The binder covers a largely hydrophobic patch of helices and adjoining loops, edged by basic side chains, on an anti-sigma factor antagonist from a Leptospiraceae bacterium. It is a 72-residue, three-helix minibinder.

Target sequence: MSSDFNEEAEILSVVIQSGELLAIRLNEDLKMENAPEFFEGFQQALEDTHSTVVVDFSRIRFVDSSGVGILLKCAHSIRNRGGRFRILGLSRALLSVFKLAGLLKIFEVMENEQAQKEYPALFE

Starting binder: NEFKEIFEEIIEEFSDNEEISDEFKEAKDKFEEEIEKKNFSEDDDDDEFKYFEIFLEQFWDALQKLAERENQ

Predicted structure:
């Protein structure tokens, strides 16, 4: 009997779901059309024990306003339970717009060197 | 509360910049109109995130285009 993993494009992959850490990776640009699907996947992966959520942006290059809005909603829910919501792997272009929008003061955005040190499994 | 102050500073900075187009000024007017409709409390954390959602809705595309030009 073979395990049927549907490896076709999903909006997110769960890379780490262990202990206090949930690390997920975006597989598609985050836009109005798929933001609800991302939120549902996030909610299904999140457990009461998770106190740190990390979202890896290294595979995507574009986010629209609805996508950022969903990220804020996710971050808000984690902060309300005393957790941390961290973002890593932003492209240079995305980092620039996050900086201009003031999102670096809202999201904990990790530099690549720190992210590699703290979450090496995401870089394998 | 503190996030509201951050965004108000950003909006004011871009509104004072003559090189930033009328689209930022139009976005500012729409943002202020939407905020007025919602009757936000300054101390409510849920209202703070709704404030963010309205800000992004009005400004994100313009900010993204500006960031792309600066990375050329």
């Amino acid at each position: 009997m073979s395990s049927d993993f549907n490896e076709e494009a999903e909006i997110l992959s769960v890379v780490i779901q262990s202990g206090e850490l949930l690390a997920i990776r975006l597989n598609e640009d985050l836009k109005m059309e798929n933001a609800p699907e991302f939120f549902e996947g996030f909610q299904q992966a999140l457990e009461d024990t998770h106190s740190t959520v990390v979202v890896d942006f290294s595979r995507i290059r574009f986010v629209d306003s609805s996508g950022v809005g969903i990220l804020l909603k996710c971050a808000h829910s984690i902060r309300n339970r005393g957790g941390r919501f961290r973002i890593l792997g932003l492209s240079r272009a995305l980092l620039s717009v996050f900086k201009l929008a003031g999102l670096l003061k809202i999201f904990e955005v990790m530099e690549n060197e720190q992210a590699q040190k703290e979450y090496p499994a995401l870089f394998e | 509360n503190e996030f509201k102050e951050i965004f108000e500073e950003i909006i004011e900075e871009f509104s004072d910049n003559e090189e930033i187009s009328d689209e930022f000024k139009e976005a500012k007017d729409k943002f202020e109109e939407e905020i007025e409709k919602k009757n936000f409390s300054e101390d409510d954390d849920d209202d703070e995130f709704k404030y963010f959602e309205i800000f992004l809705e009005q400004f994100w595309d313009a900010l993204q285009k500006l960031a792309e030009r600066e990375n050329q």

Binder helix 3 lays Phe49, Phe52, Leu56, Trp60 and Leu63 across the patch, while helix 1 meets its edge near target Lys105 and Ile106. All structures and effects on binding here are a model's plausible estimates, not measurements.

## Candidate 1

What Ile6Tyr/Phe49Gln/Asn71Pro produces is weaker predicted binding than the starting design. The original residues touch target Lys105, Leu72/His76 and Ser96, respectively, whereas the variant has no reliable placement. Lost aromatic packing or a proline-distorted helix end could be responsible, but the effects cannot be separated.

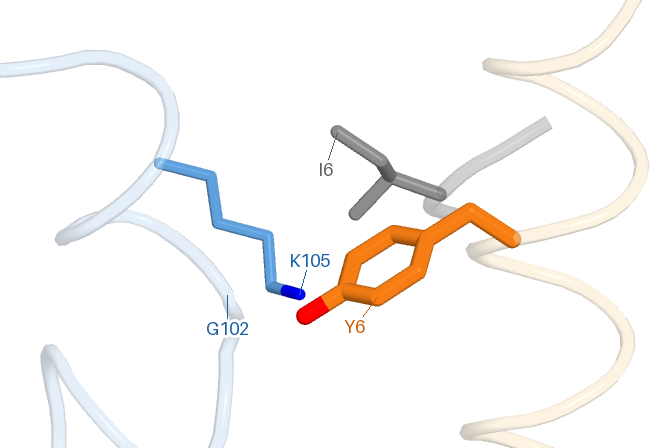
Ile6Tyr, with the old side chain in gray, the new one in orange, and target Gly102 and Lys105 in blue. Throughout, dashed lines are the polar contacts of just the one model drawn; some don't hold up in repeat predictions, and the text doesn't count them.

## Candidate 2

The Phe52Gln variant is predicted to bind less tightly than the current lead, still the starting design. Binder Phe52 rests against target Leu72 and Ile106, and with glutamine the docking becomes uncertain. A polar amide probably makes a poor cover for these aliphatic side chains.

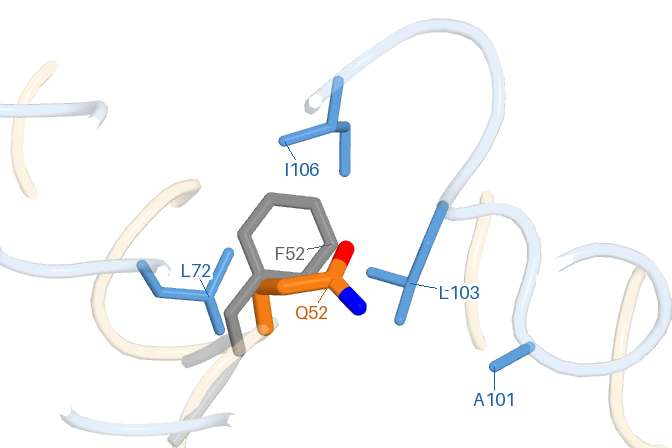
Phe52Gln beside target Leu72, Ala101, Leu103 and Ile106.

## Candidate 3

With Ile10Arg/Trp60Tyr in place, modelled binding is about the same as for the current lead, which stays. Binder Arg10 only grazes target Gly102, where isoleucine packed. Binder Tyr60 keeps tryptophan's hydrogen bond to the target Val63 backbone but loses Phe98, Ala101 and Leu103. An aromatic hydrogen-bond donor may be an adequate substitute, though the two substitutions could offset each other.

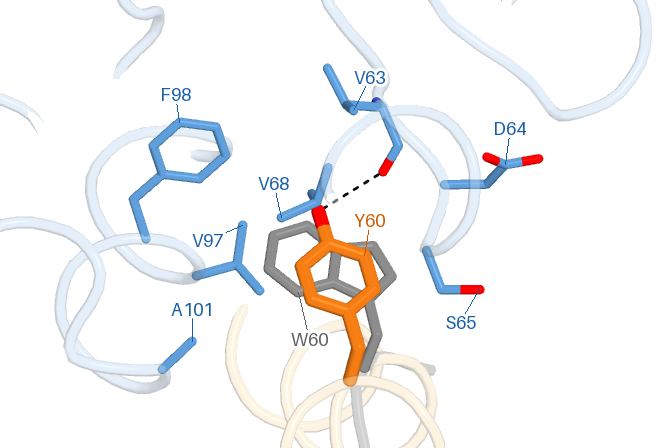
Trp60Tyr among target Val63, Val68, Val97 and Phe98.

## Candidate 4

Think of Leu56Arg/Leu63Trp/Asn71Gln as a predicted downgrade to binding. Beforehand, binder Leu56 contacts target Val68 and Leu72, Leu63 contacts Leu100 and Ala101, and Asn71 hydrogen-bonds to Ser96. No convincing complex forms afterward. Buried charge at position 56 and crowding at 63 are both plausible causes.

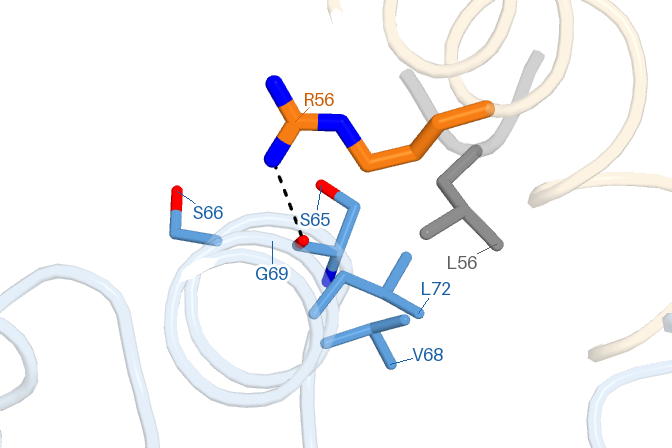
Leu56Arg near target Ser65, Val68 and Leu72.

## Candidate 5

Computed against the current lead, Leu63Val/Glu70Tyr comes out negative for binding. Binder Leu63 sits on target Leu100 and Ala101, with Glu70 just reaching that leucine. The variant cannot be placed with confidence, leaving open whether the shorter valine, the bulky tyrosine or their combination is at fault.

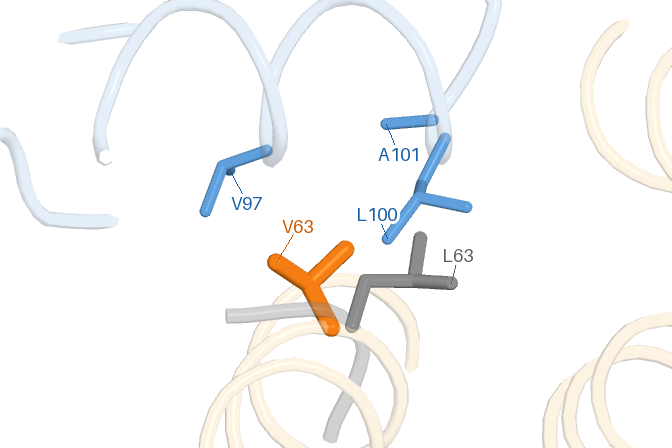
Leu63Val facing target Val97, Leu100 and Ala101.

## Candidate 6

For binding to the target, Glu33Arg/Phe49Leu/Trp60Val is predicted to be harmful. Binder Glu33, on helix 2, has no stable target contact, but both aromatics do, and the variant's bound arrangement is unresolved. Valine lacks the reach of binder Trp60 and cannot supply its hydrogen bond to target Val63, which likely contributes.

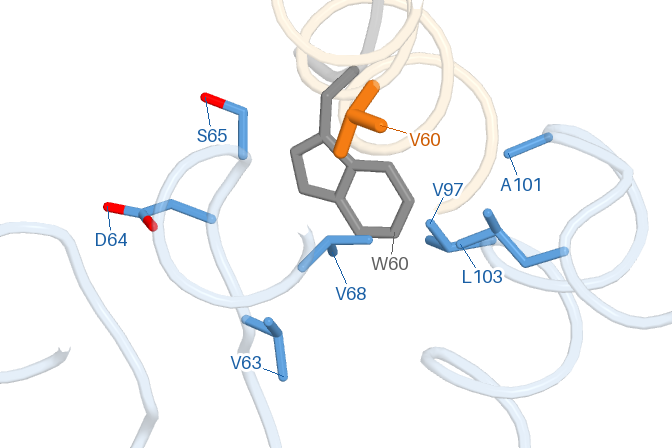
Trp60Val with target Val63, Val68, Val97 and Leu103.

## Candidate 7

What Phe49Tyr/Phe52Ile/Leu63Val produces is essentially unaltered predicted binding, so it is not adopted. Binder Tyr49 retains target Leu72 and His76, Ile52 retains Leu72 but loses Ile106, and Val63 adds Val97 to Leu100 and Ala101. Preserving nonpolar packing seems sufficient here. Leu63Val, also present in candidate 5, is therefore tolerable in some combinations.

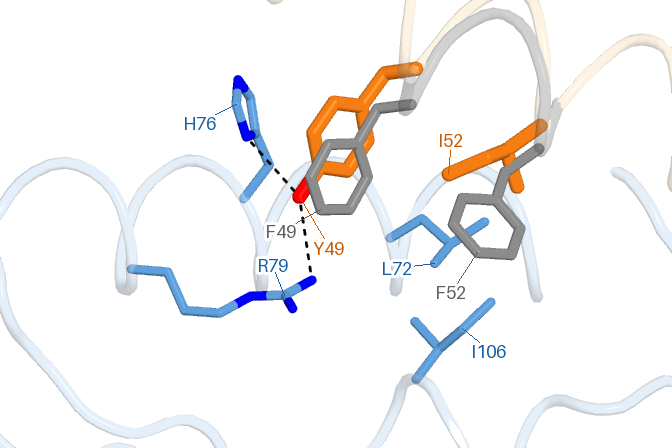
Phe49Tyr/Phe52Ile against target Leu72, His76, Arg79 and Ile106.

## Candidate 8

The Ile6Phe variant is expected to bind about as tightly as the current lead and is set aside. The new ring keeps target Lys105 and adds Gly102, while binder Phe7 loses target Ile106. The gain and loss may cancel.

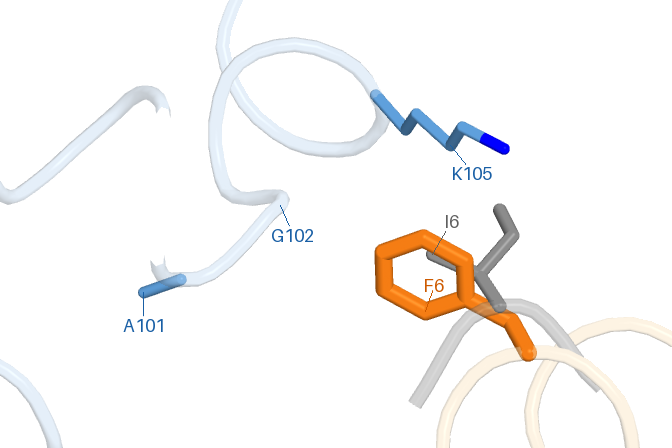
Ile6Phe beside target Ala101, Gly102 and Lys105.

## Candidate 9

With Phe7Tyr in place, predicted binding is far stronger, and this becomes the current lead. Binder Phe7 touched target Ile106; Tyr7 has no lasting target contact, and binder Ile6 takes over that packing. The added hydroxyl may shift how helix 1 settles, but the contacts alone do not explain so large a gain.

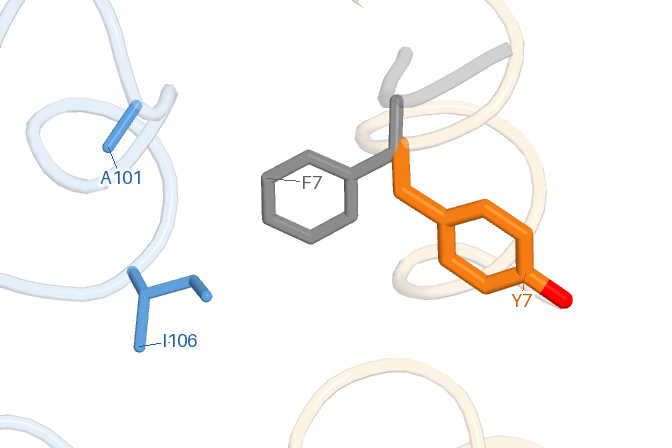
Phe7Tyr with target Ala101 and Ile106.

## Candidate 10

Think of Phe49Thr/Trp60Asp/Asn71Trp as a severe downgrade to modelled binding. It removes the binder ring covering target Leu72, Lys73 and His76, the indole lying between Val68 and Val97, and the amide bonded to Ser96. No dependable complex emerges. Burying aspartate among nonpolar side chains is probably costly, although that effect is not isolated.

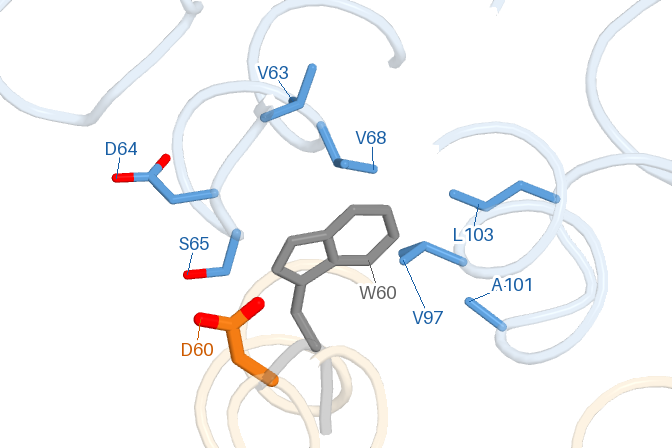
Trp60Asp among target Val63, Asp64, Val68 and Val97.

## Candidate 11

Computed against the current lead, Ile10Val/Leu56Lys/Gln64His is strongly negative for binding. The replaced residues contact target Ala101, Val68 and Phe62/Val97, respectively; their successors' contacts are too uncertain to read. As in candidate 4, a positive charge at binder position 56 is a suspect, because it would face hydrophobic target Val68.

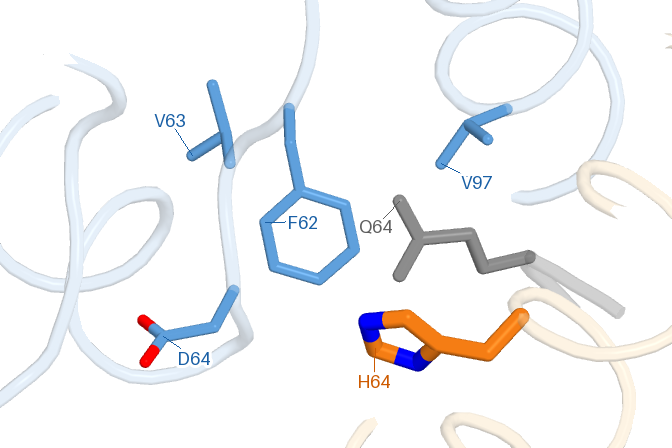
Gln64His near target Phe62, Val63, Asp64 and Val97.

## Candidate 12

For predicted binding, Phe55Leu/Glu57Ala/Gln64Gly is very harmful. Binder Phe55 and Glu57 merely brush target Ala101 and Ser65, while binder Gln64 lies against target Phe62 and Val97. The variant finds no trustworthy binding position. Glycine may loosen helix 3 as well as removing packing, and losing Phe55 could disturb the binder's own core.

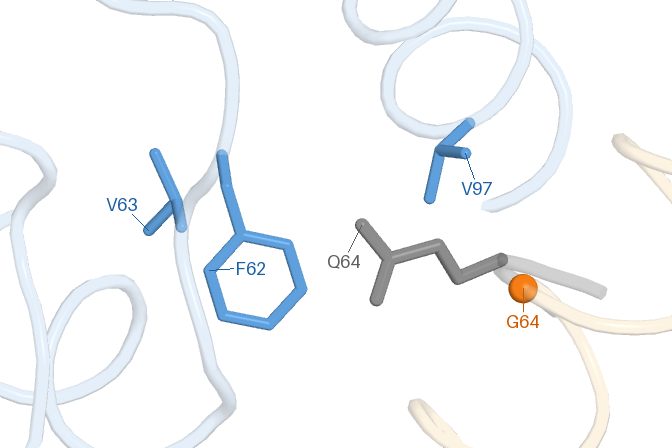
Gln64Gly opposite target Phe62, Val63 and Val97.

## Candidate 13

What Ile10Arg/Lys38Ala produces is tighter predicted binding, and both substitutions enter the current lead. Binder Arg10 keeps isoleucine's contact with target Ala101 and adds a hydrogen bond to the Leu100 backbone. Elsewhere, binder Glu53 gains a salt bridge to target Lys73, and binder Asn71 a hydrogen bond to target Arg92. Position 38 makes no regular target contact either way, so arginine is the likelier contributor, though alanine could stabilize helix 2.

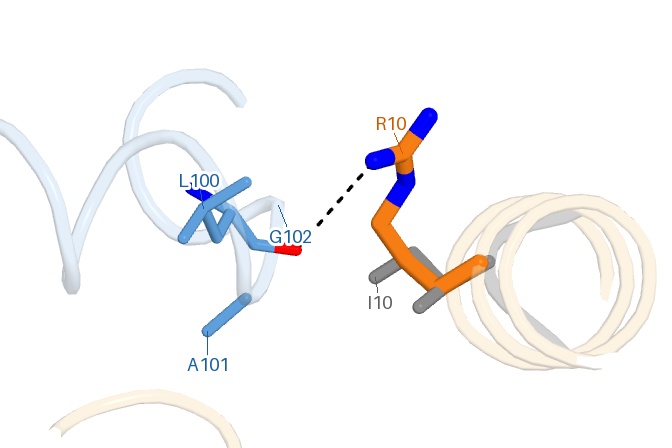
Ile10Arg beside target Leu100, Ala101 and Gly102.

## Candidate 14

The Trp60Phe variant is predicted to bind far less tightly than the current lead. Phenylalanine still touches target Asp64, Ser65, Val68 and Val97, but loses Phe98, Ala101, Leu103 and the backbone hydrogen bond to Val63. The recent links to target Lys73 and Arg92 also vanish, although binder Leu56 picks up target Leu72. This single substitution suggests that a ring alone is insufficient without the indole's NH or breadth.

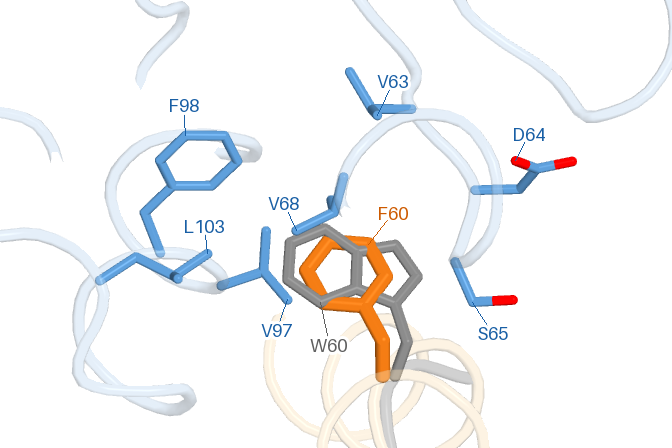
Trp60Phe among target Val63, Val68, Val97, Phe98 and Leu103.

## Candidate 15

With Ile6Phe in place, computed binding is far weaker than for the current lead. Binder Ile6 now contacts target Gly102, Lys105 and Ile106, and phenylalanine loses the last. Binder Phe3, Arg10 and Glu53 also lose target His76, Ala101 and Lys73, respectively. The same substitution is neutral in candidate 8, perhaps because Ile6 has not yet taken over the Ile106 contact there.

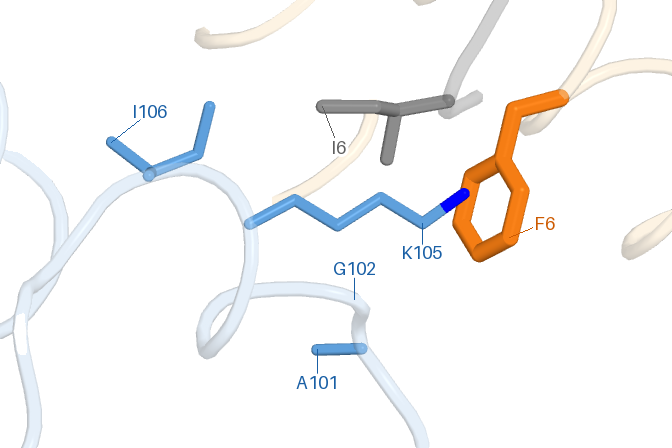
Ile6Phe with target Ala101, Gly102, Lys105 and Ile106.

## Candidate 16

Think of Trp60Phe/Ala67Ile as a large predicted downgrade to binding. Binder Ala67 fits against target Ser96 and Val97, where isoleucine might crowd, but the variant's docking is too doubtful to tell. Trp60Phe alone already carries a heavy penalty, and the larger residue at 67 does not rescue it.

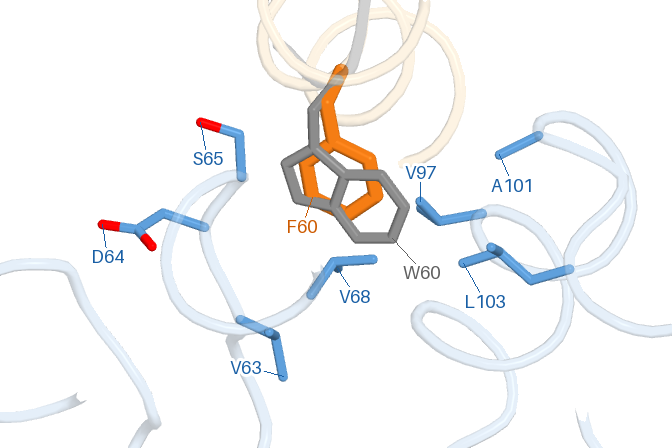
Trp60Phe facing target Val63, Val68, Val97 and Ala101.

## Candidate 17

Computed against the current lead, Phe3Arg/Arg10Phe/Leu56Ile is strongly positive for binding, and all three are carried forward. Binder Leu56 touched target Val68; Ile56 also reaches Ser65 and Leu103, suggesting that its branching fits better.

Helix 1 meanwhile gives up contacts: position 3 leaves target His76 and Ile106, position 10 leaves Leu100 and Ala101, and Ile6 leaves Lys105 and Ile106. Binder Phe52 also loses target Leu103. In exchange, binder Glu2 forms a salt bridge with target Lys105, and binder Asp46 and Phe49 reach target His76 and Ala75, respectively. The interface appears to resettle, and no single substitution can take the credit.

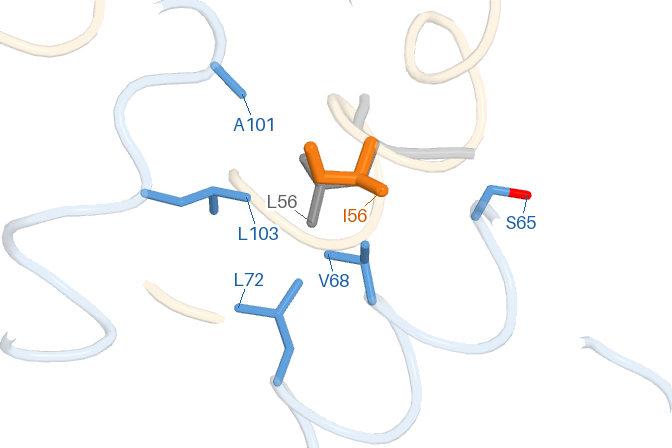
Leu56Ile among target Ser65, Val68, Leu72 and Leu103.

## Candidate 18

For binding to the target, Trp60Phe/Gln64Leu is predicted to be harmful. Binder Leu64 packs against target Phe62 and Val97, which glutamine only skimmed, but Phe60 loses target Phe98, Leu103 and the Val63 hydrogen bond. Polar links to target Lys105 and Ser96 disappear too. The extra nonpolar contact apparently cannot make up for the missing indole.

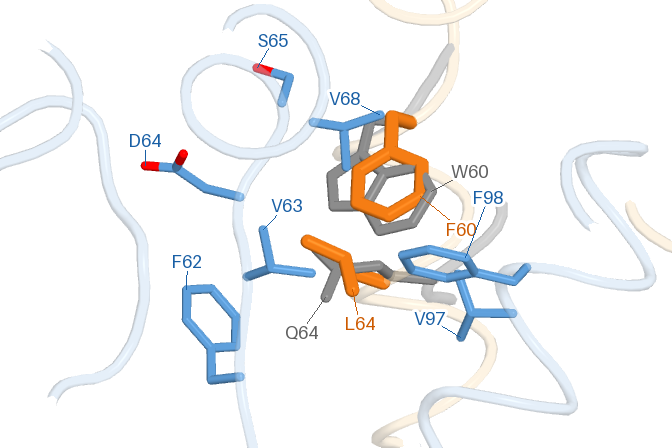
Trp60Phe/Gln64Leu beside target Phe62, Val63, Val68, Val97 and Phe98.

## Candidate 19

What Glu2Phe produces is about the same predicted binding, so the current lead stands. Binder position 2 trades its salt bridge with target Lys105 for packing against Gly102. Either interaction seems serviceable at this edge.

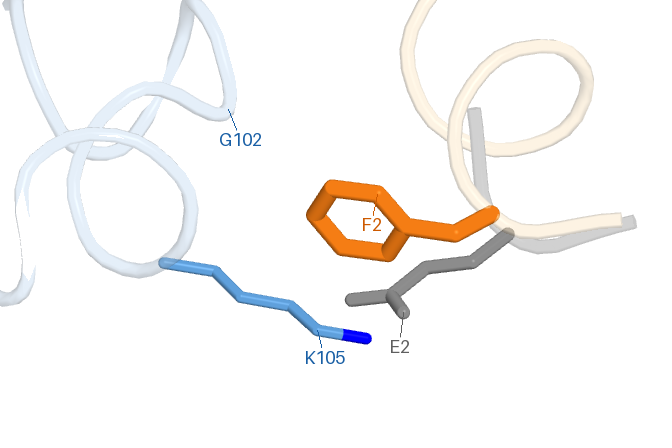
Glu2Phe near target Gly102 and Lys105.

## What the predictions favor

The best design is candidate 17, predicted to bind far better than the start. It carries Phe3Arg/Phe7Tyr/Ile10Phe/Lys38Ala/Leu56Ile.

Final binder: NERKEIYEEFIEEFSDNEEISDEFKEAKDKFEEEIEKANFSEDDDDDEFKYFEIFIEQFWDALQKLAERENQ

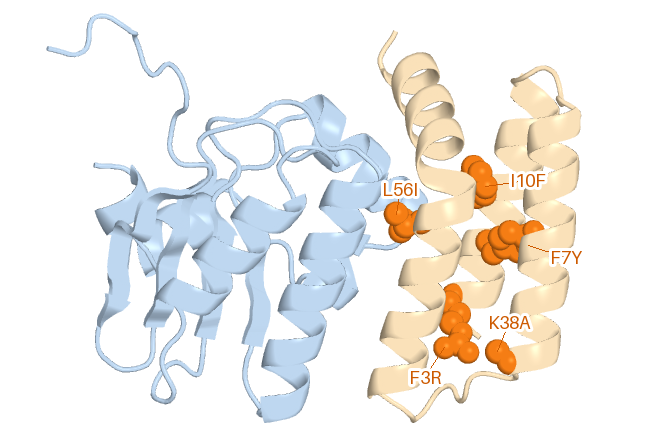
The final complex, with the target in pale blue, the binder in pale orange and side chains that differ from the start as orange spheres.

The predictions favor a hydrophobic face on binder helix 3, centered on Trp60, which packs against target Val68, Val97, Phe98 and Leu103 while hydrogen-bonding to the Val63 backbone. Tyrosine, which keeps that bond, is the only tested replacement tolerated, and only in a paired substitution. Binder position 56 suits a branched aliphatic side chain. An aromatic at 49 and a hydrophobe at 52 cover target Leu72 and its neighbors, while an aliphatic at 63 covers target Leu100 and Ala101.

Around this core, binder Asp45, Asp46 and Asn71 make polar contacts with target Arg79, His76 and Ser96, though none is tested alone; the Glu2 salt bridge appears replaceable. On helix 1, the predictions favor Tyr7, despite its lack of steady target contact, with isoleucine kept at 6.

They disfavor phenylalanine at 60 and glutamine at 52. Combined substitutions also argue against small or charged residues at 60, positive charge at 56, nonaromatic residues at 49, and glycine or proline in helix 3.